The target is 3-hydroxyacyl-ACP dehydratase from an unclassified Motilimonas.

Target sequence: MTDYPELIHTKIINEHQAELSLTMPTSLRYFDGHFAASPILPGVAQIEFVMFYGRTVLLLDRTFAGMEVIKFQQLIKPDTQIQLDLKFDPSKSKLYFCYHSDQGLHASGRILLS

Starting nanobody, numbered sequentially along the chain: DVQLVESGGGVVQPGGSLRLSCVASGYTISLLAVGWYRQAPGKEREKVAHINTDGQTVYADSAKGRFTISRDESKNTVYLQMNSLRPEDTAAYYCRAVDVSSYRSYWGQGTLVTVSS

Co-folded model of the target and the binder:
């Protein structure tokens, strides 16, 4: 079992923006028991991965304080190739995110940081 | 446990150069995302530059073209080469490392840079 996606490629746009190519391996612990015949990445895991990459790719030094405008539009299944776009707005202290693939938008929203 | 020790700070005239060093112990530096931060008196701490585990570098606008972050794995060290220094670069400079497998981050104790005549 692994705790995080496989990071295939990172494209740094600037000090506040990055585009990540991810694979969601079947060994991710969030697929265990969710759900047996049809594994689906839970929304809470999607948010946790945004925070994880905000800290490890953008080196954000701020704490999760909430979230807003969260939309889950398509499921993320094991072995899905997913793009995660991150944009930090330092003036508002918000981390914007968007998961998407060849099948379109999967999820988007904003993390409030403090 | 990861420990970071900064060095290379000092007093320099405007237009001068300094190289800061951040030596890591207790962990391999190439497995860490490492950034340099600074805090001037009365101001909030700000990121100046960082280097990711894959070697990509990121700079704040205030540092672009003047500062270079680099990594020497054989010495377990990350450097900040600071050229064309200005009085507004006067600050305490801190090294921060983030373990990309665990979220944990570590801070050094800082090294002081003063740019003045």
């Amino acid at each position: 079992m692994t705790d995080y996606p496989e990071l295939i490629h990172t494209k740094i746009i600037n000090e506040h923006q990055a585009e990540l190519s991810l694979t969601m391996p079947t060994s991710l612990r969030y697929f265990d028991g969710h759900f047996a015949a049809s594994p689906i990445l839970p929304g809470v895991a999607q948010i946790e991965f945004v925070m994880f990459y905000g800290r490890t790719v953008l080196l954000l030094d701020r704490t999760f304080a909430g979230m807003e405008v969260i939309k889950f539009q398509q499921l993320i299944k094991p072995d899905t190739q997913i793009q995660l776009d991150l944009k930090f707005d330092p003036s508002k202290s918000k981390l914007y995110f968007c998961y998407h693939s060849d099948q379109g938008l999967h999820a988007s929203g904003r993390i409030l940081l403090s | 446990d990861v420990q970071l020790v900064e060095s290379g700070g000092g007093v320099v005239q405007p237009g001068g150069s300094l190289r800061l060093s951040c030596v890591a112990s207790g962990y391999t530096i190439s497995l860490l995302a490492v950034g340099w931060y600074r805090q001037a008196p009365g101001k909030e701490r700000e990121k100046v530059a960082h280097i990711n585990t894959d070697g990509q570098t990121v700079y704040a606008d205030s540092a672009k073209g003047r500062f270079t972050i680099s990594r020497d794995e054989s010495k377990n060290t990350v450097y900040l080469q600071m050229n064309s220094l200005r009085p507004e670069d006067t600050a305490a400079y801190y090294c921060r490392a983030v373990d990309v497998s665990s979220y944990r981050s570590y801070w050094g104790q800082g090294t002081l840079v003063t740019v003045s005549s």

All structures and binding outcomes here were computed, and none was measured by experiment.

## Trial 1: Gly35Ile

Carrying Gly35Ile, the binder was predicted to interact far more weakly than the starting design. This CDR1 glycine had only grazed the target's Leu59, and with isoleucine no reliable pose emerged. There was probably no room for a branched side chain.

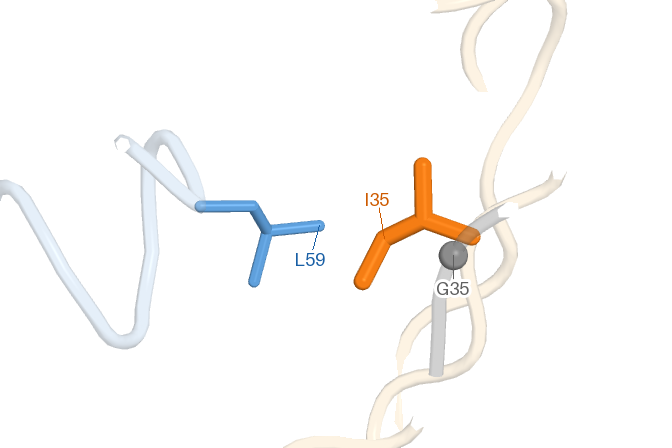
Gly35Ile near the target's Leu59, with the old side chain in gray, the new one in orange and target residues in blue. Each close-up shows one of several predicted models, with close polar atoms joined by dashes; the text counts only contacts that most of the models share.

## Trial 2: Asn52Thr

Following Asn52Thr, the modelled complex was about as stable as before. In CDR2, asparagine had brushed the target's Ile12, Thr56, Val57 and Leu59, while threonine brushed only Val57. Neither small polar residue seemed to make much use of this largely nonpolar patch.

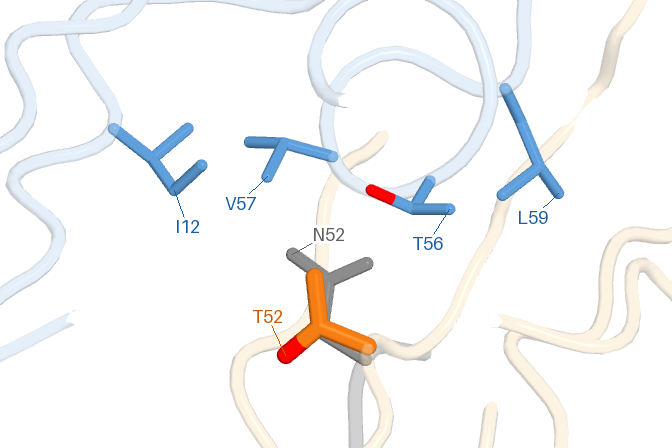
Asn52Thr with the target's Ile12, Thr56, Val57 and Leu59.

## Trial 3: Asp54Glu

With Asp54Glu, predicted binding got worse. The CDR2 aspartate had lightly touched the target's Thr10, and the longer glutamate made no lasting contact. So faint a loss does not readily explain the decline.

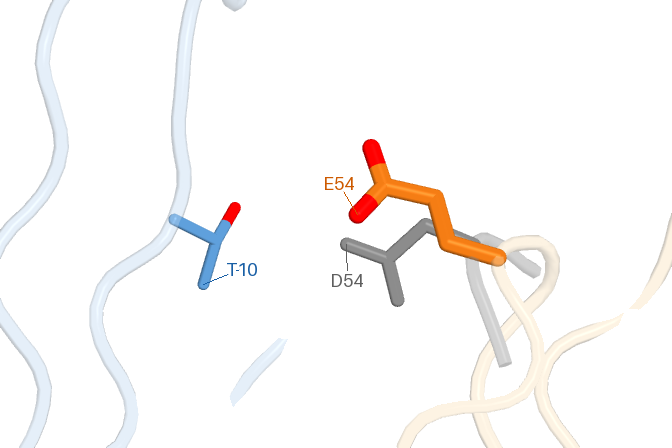
Asp54Glu with the target's Thr10.

## Trial 4: Asn52Ile

Asn52Ile gave a far stronger predicted interaction than the starting design. Where asparagine had made glancing contacts, isoleucine nestled against the target's Thr10 and Ile12 on a strand and Val57 on a helix. Its branched hydrocarbon probably buried nonpolar surface that asparagine and threonine had left poorly covered. This became the best design so far.

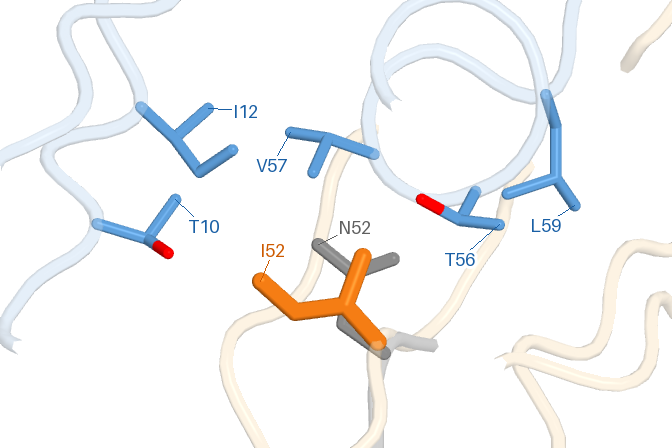
Asn52Ile with the target's Thr10, Ile12, Thr56, Val57 and Leu59.

## Trial 5: Ile52Tyr

Following Ile52Tyr, the complex was predicted to be far less stable. Isoleucine's fit against the target's Thr10, Ile12 and Val57 gave way to an uncertain pose. The aromatic ring was probably too bulky for the space.

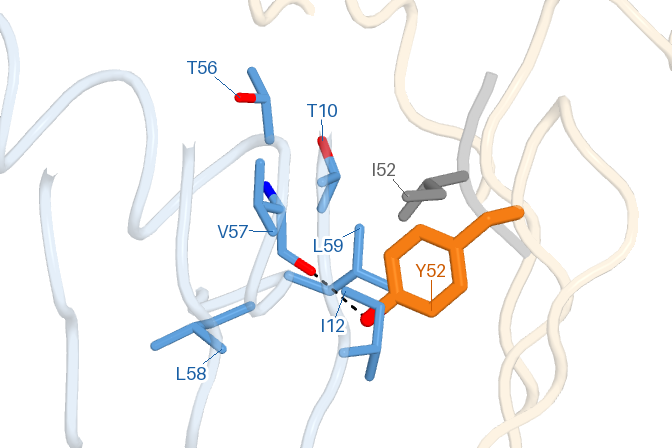
Ile52Tyr with the target's Thr10, Ile12, Val57 and neighboring residues.

## Trial 6: Ile52Ser

When Ile52Ser was tried, predicted binding got far worse, and the binder could not be placed reliably. Serine is presumably too short and polar to cover the target's Thr10, Ile12 and Val57. Taken together, the variants suggest that this site needs a medium-sized nonpolar residue, so Ile52 stayed.

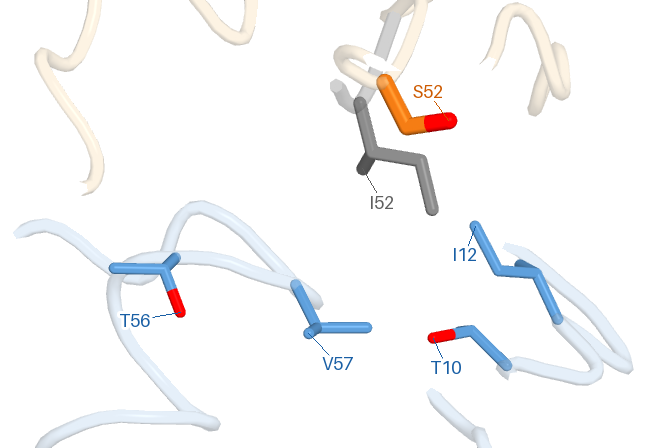
Ile52Ser with the target's Thr10, Ile12, Thr56 and Val57.

## Trial 7: Val58Ala

Carrying Val58Ala, the binder formed a stronger predicted interaction than the best design so far. The CDR2 valine had rested against the target's Ile12 and Glu15, whereas alanine met Thr10 and Ile12 in a shifted pose.

The binder's Ala33 gained contact with the target's Thr56, and its Tyr37 and Arg45 reached the target's Glu15, the arginine through a salt bridge. In exchange, the binder's Tyr37 and His50 lost their hydrogen bonds to the target's backbone at Leu59 and Val57, and His50 left Leu58. A smaller side chain may have let the surfaces settle together more easily. The mutation was kept alongside Ile52.

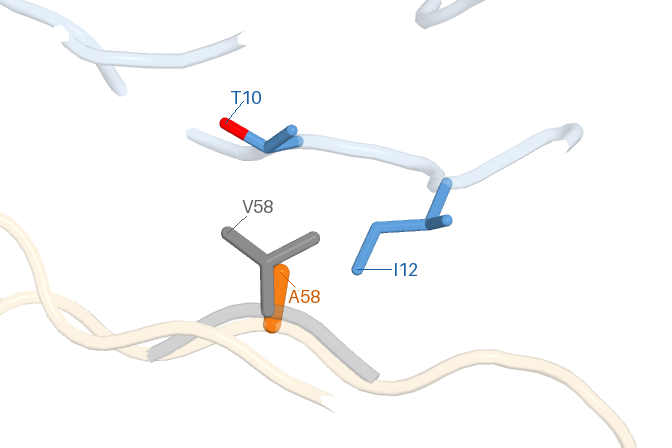
Val58Ala with the target's Thr10 and Ile12, the old binder laid onto the new pose.

## Trial 8: Gly35Met

Following Gly35Met, the modelled complex was far less stable. Glycine's light touch on the target's Leu59 was replaced by no dependable pose. Flexible methionine had fared like branched isoleucine, which suggests that bulk itself was the problem.

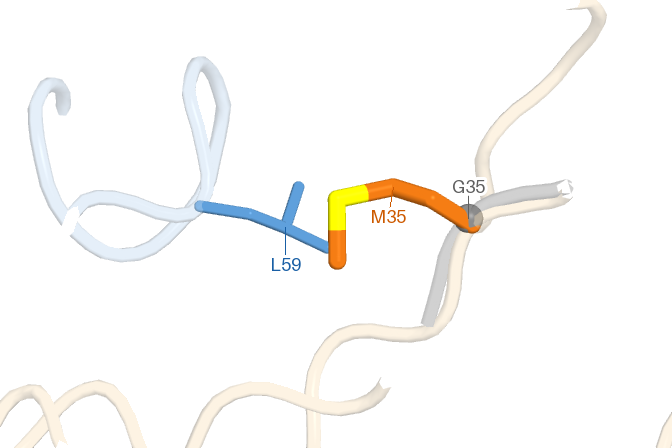
Gly35Met near the target's Leu59, the variant laid onto the earlier design's pose.

## Trial 9: Ala33Asp

With Ala33Asp, predicted binding got far worse. This CDR1 alanine had sat against the target's Thr56 and Leu59, and the aspartate variant found no convincing pose. Burying a carboxylate beside leucine probably costs water contacts that nothing there replaces.

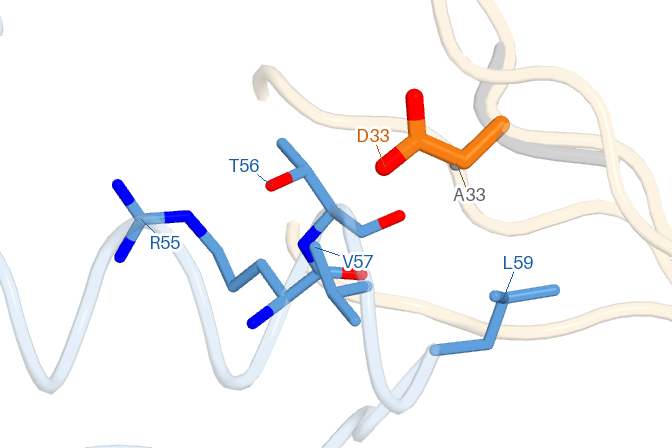
Ala33Asp with the target's Arg55, Thr56, Val57 and Leu59, the variant laid onto the earlier design's pose.

## Trial 10: Ala58Tyr

Ala58Tyr made the predicted interaction far weaker than that of the best design so far. Alanine had fitted against the target's Thr10 and Ile12, but with tyrosine the binder's placement was uncertain. The ring probably crowded that strand.

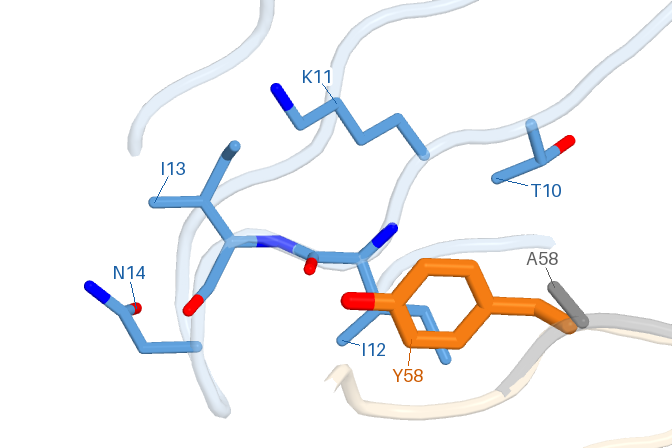
Ala58Tyr with the target's Thr10 through Asn14, the variant laid onto the earlier design's pose.

## Trial 11: Ala58Leu

Following Ala58Leu, the complex was predicted to be far less stable. Leucine contacted the target's Ile12, Asn14 and Glu15 instead of Thr10 and Ile12, and the pose moved. The binder's Tyr37, Lys47 and His50 gained hydrogen bonds to the target's backbone at Leu59, Leu58 and Val57, while the new contacts of Ala33, Tyr37 and Arg45 from trial 7 disappeared. With alanine ahead of valine, leucine and tyrosine, small size appeared to matter most here.

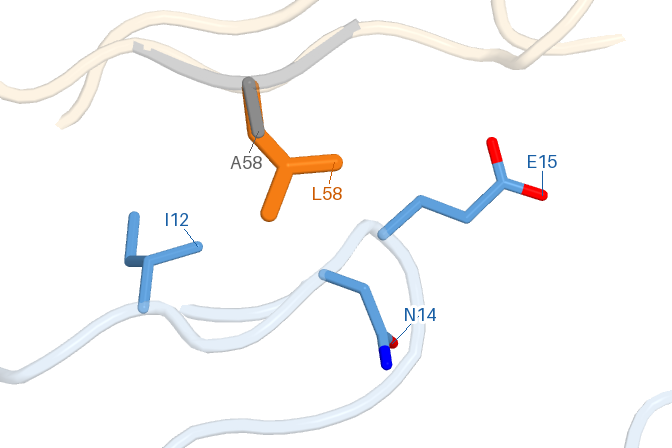
Ala58Leu with the target's Ile12, Asn14 and Glu15, the old binder laid onto the new pose.

## Trial 12: His50Leu

When it came to His50Leu, predicted binding got far worse. The CDR2 histidine had lain against the target's Ile12 and Val57, while leucine met Leu58 and Leu59 in a shifted pose. The binder's Tyr37 and Lys47 gained hydrogen bonds to the target's backbone, but the contacts acquired by Ala33, Tyr37 and Arg45 were again lost. This position may need a flat, partly polar ring.

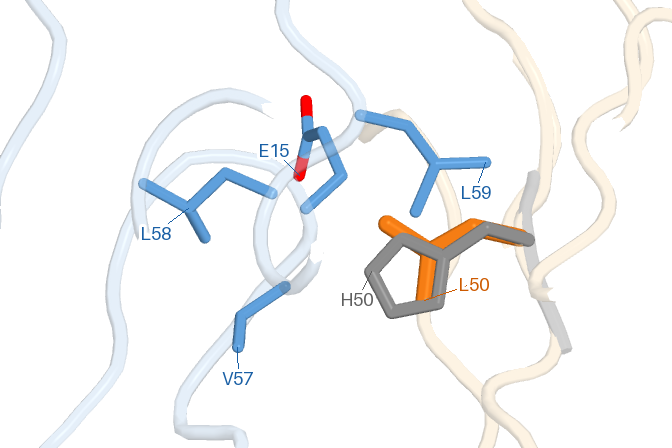
His50Leu with the target's Glu15, Val57, Leu58 and Leu59, the old binder laid onto the new pose.

## Trial 13: Tyr103Ala

Carrying Tyr103Ala, the binder formed a stronger predicted interaction than the best design so far. The CDR3 tyrosine had hydrogen-bonded to the target's Arg55 and leaned on Arg55, Asp61, Arg62 and Thr63. Alanine instead tucked against Phe52 and Arg55 on the target's helix.

The pose shifted, and the binder's Tyr37 bonded to the target's backbone at Leu59, as did its Lys47 at Glu15 and Leu58. The trial 7 gains, including the salt bridge, were lost. Much the same exchange had accompanied large declines in trials 11 and 12, so it cannot alone explain the improvement. Removing the ring may have eased the fit against the helix. Ala103 was carried forward with Ile52 and Ala58.

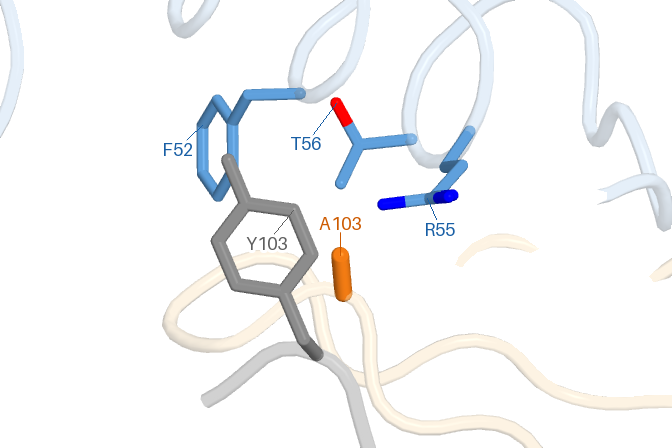
Tyr103Ala with the target's Phe52, Arg55 and Thr56, the old binder laid onto the new pose.

## Trial 14: His50Tyr

Following His50Tyr, the modelled complex was about equally stable. Like histidine in this pose, tyrosine contacted the target's Glu15, Leu58 and Leu59 and hydrogen-bonded to the backbone of Val57. It added a bond to the Glu15 backbone, but the binder's Lys47 lost its own, perhaps an even trade. A polar ring evidently served here in either form, and His50 was retained.

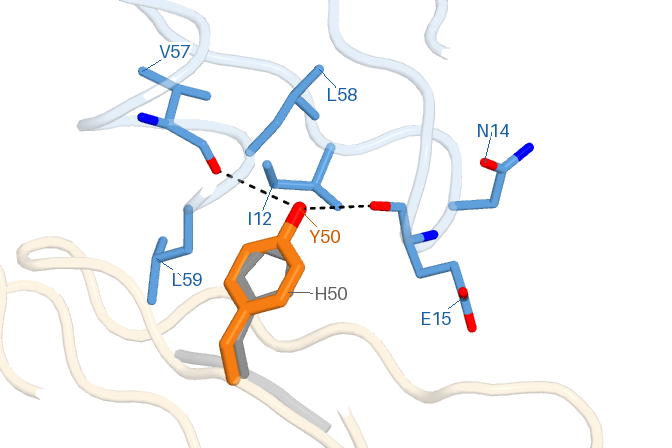
His50Tyr with the target's Glu15, Val57, Leu58, Leu59 and neighboring residues.

## Trial 15: Tyr59Phe

With Tyr59Phe, predicted binding stayed about where it was. Both residues at this CDR2 position only skimmed the target's Glu15, suggesting that the hydroxyl contributed little. The binder's His50 lost contact with Glu15 at no evident cost.

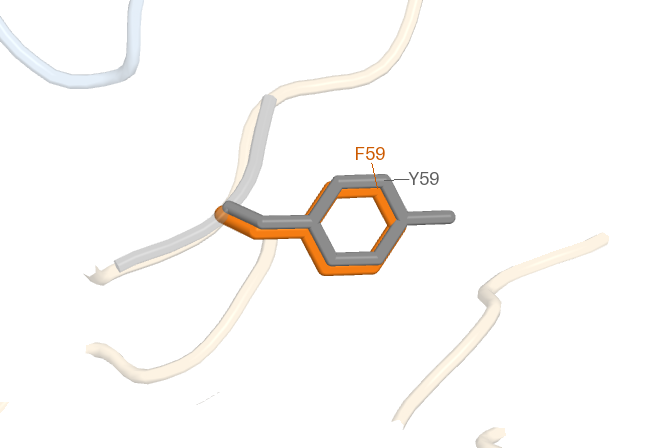
Tyr59Phe, with no target residue close enough to be drawn.

## Trial 16: Tyr59Arg

Tyr59Arg gave a predicted interaction that roughly matched the best design so far. Despite its positive charge, arginine merely grazed the target's Glu15, as tyrosine had, and the binder's Lys47 lost its bond to that residue's backbone. The position was probably too peripheral for a salt bridge, and Tyr59 stayed.

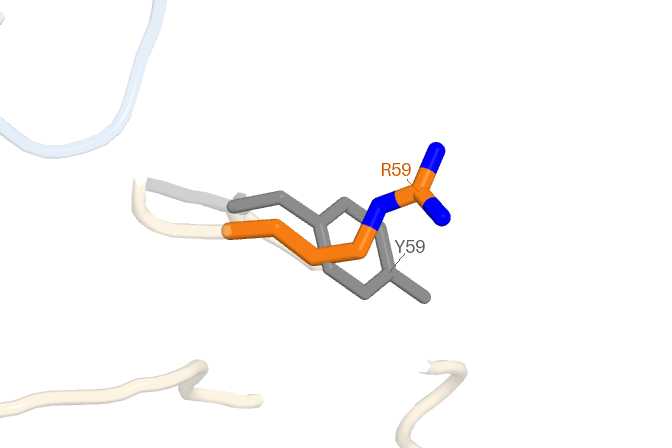
Tyr59Arg, with no target residue close enough to be drawn.

## Trial 17: Val98Gln

Following Val98Gln, the complex was predicted to be less stable. The CDR3 valine had covered the target's Thr56 and Leu59, whereas glutamine lay against Arg55 and Thr56. The binder's Lys47 and His50 also lost their hold on the target's Glu15, and its Ala103 left Phe52. A longer, polar side chain probably suited this nonpolar spot less well.

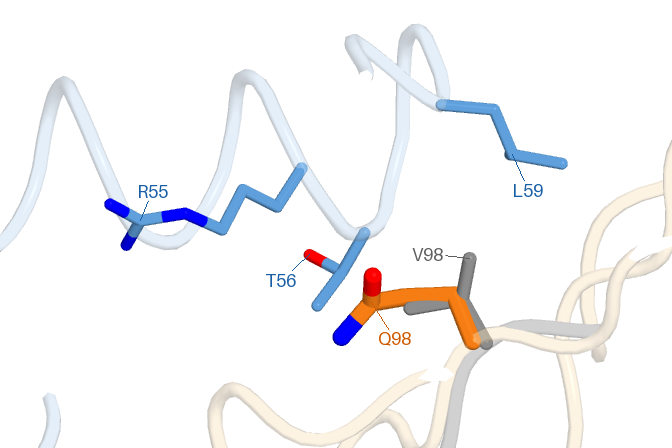
Val98Gln with the target's Arg55, Thr56 and Leu59.

## Trial 18: Ser105Ala

With Ser105Ala, predicted binding was essentially unchanged. Neither residue at this CDR3 position made lasting contact with the target. The binder's Val98 slipped off the target's Leu59 without apparent penalty, so that contact alone may not explain the previous trial. The mutation was not kept.

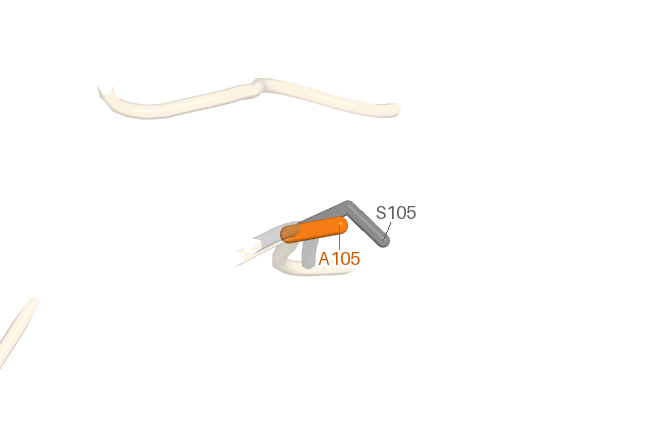
Ser105Ala, with no target residue close enough to be drawn.

## The final design

The best design overall came from trial 13 and combined Asn52Ile, Val58Ala and Tyr103Ala. Its interface was modelled with confidence, and its predicted binding was far better than that of the starting nanobody.

Final sequence: DVQLVESGGGVVQPGGSLRLSCVASGYTISLLAVGWYRQAPGKEREKVAHIITDGQTAYADSAKGRFTISRDESKNTVYLQMNSLRPEDTAAYYCRAVDVSSARSYWGQGTLVTVSS

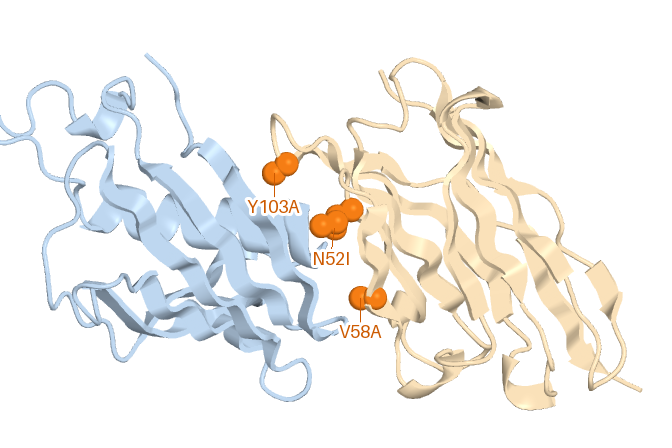
The whole final complex, with the target in pale blue, the binder in pale orange and the side chains that differ from the start as orange spheres.

## What this target wants from a binder

The predictions favor compact nonpolar side chains against the target's strand at Thr10 and Ile12 and its helix and loop from Phe52 to Leu59. The largest gain came from isoleucine at binder position 52, spanning the target's Thr10, Ile12 and Val57. Alanine was favored at binder positions 58 and 103, beside the target's Glu15 and Phe52 and Arg55 respectively. The binder's Ala33, Val98 and untested Val100 covered the target's Thr56 and Leu59 between them.

Polar contacts in the final model went mostly to the target's backbone, from the binder's Tyr37, Lys47, His50, Gln56, Ala60 and Arg96, and Arg96 also formed a salt bridge with the target's Asp61. Of these, only position 50 was varied, and it favored a ring able to hydrogen-bond, either histidine or tyrosine.

On the binder, the predictions favor keeping Gly35 and Asp54, and avoiding bulk at 35 and 58, aspartate at 33, leucine at 50, aromatic or small polar residues at 52, and glutamine at 98. Positions 59 and 105 tolerated the changes tried but offered no predicted gain.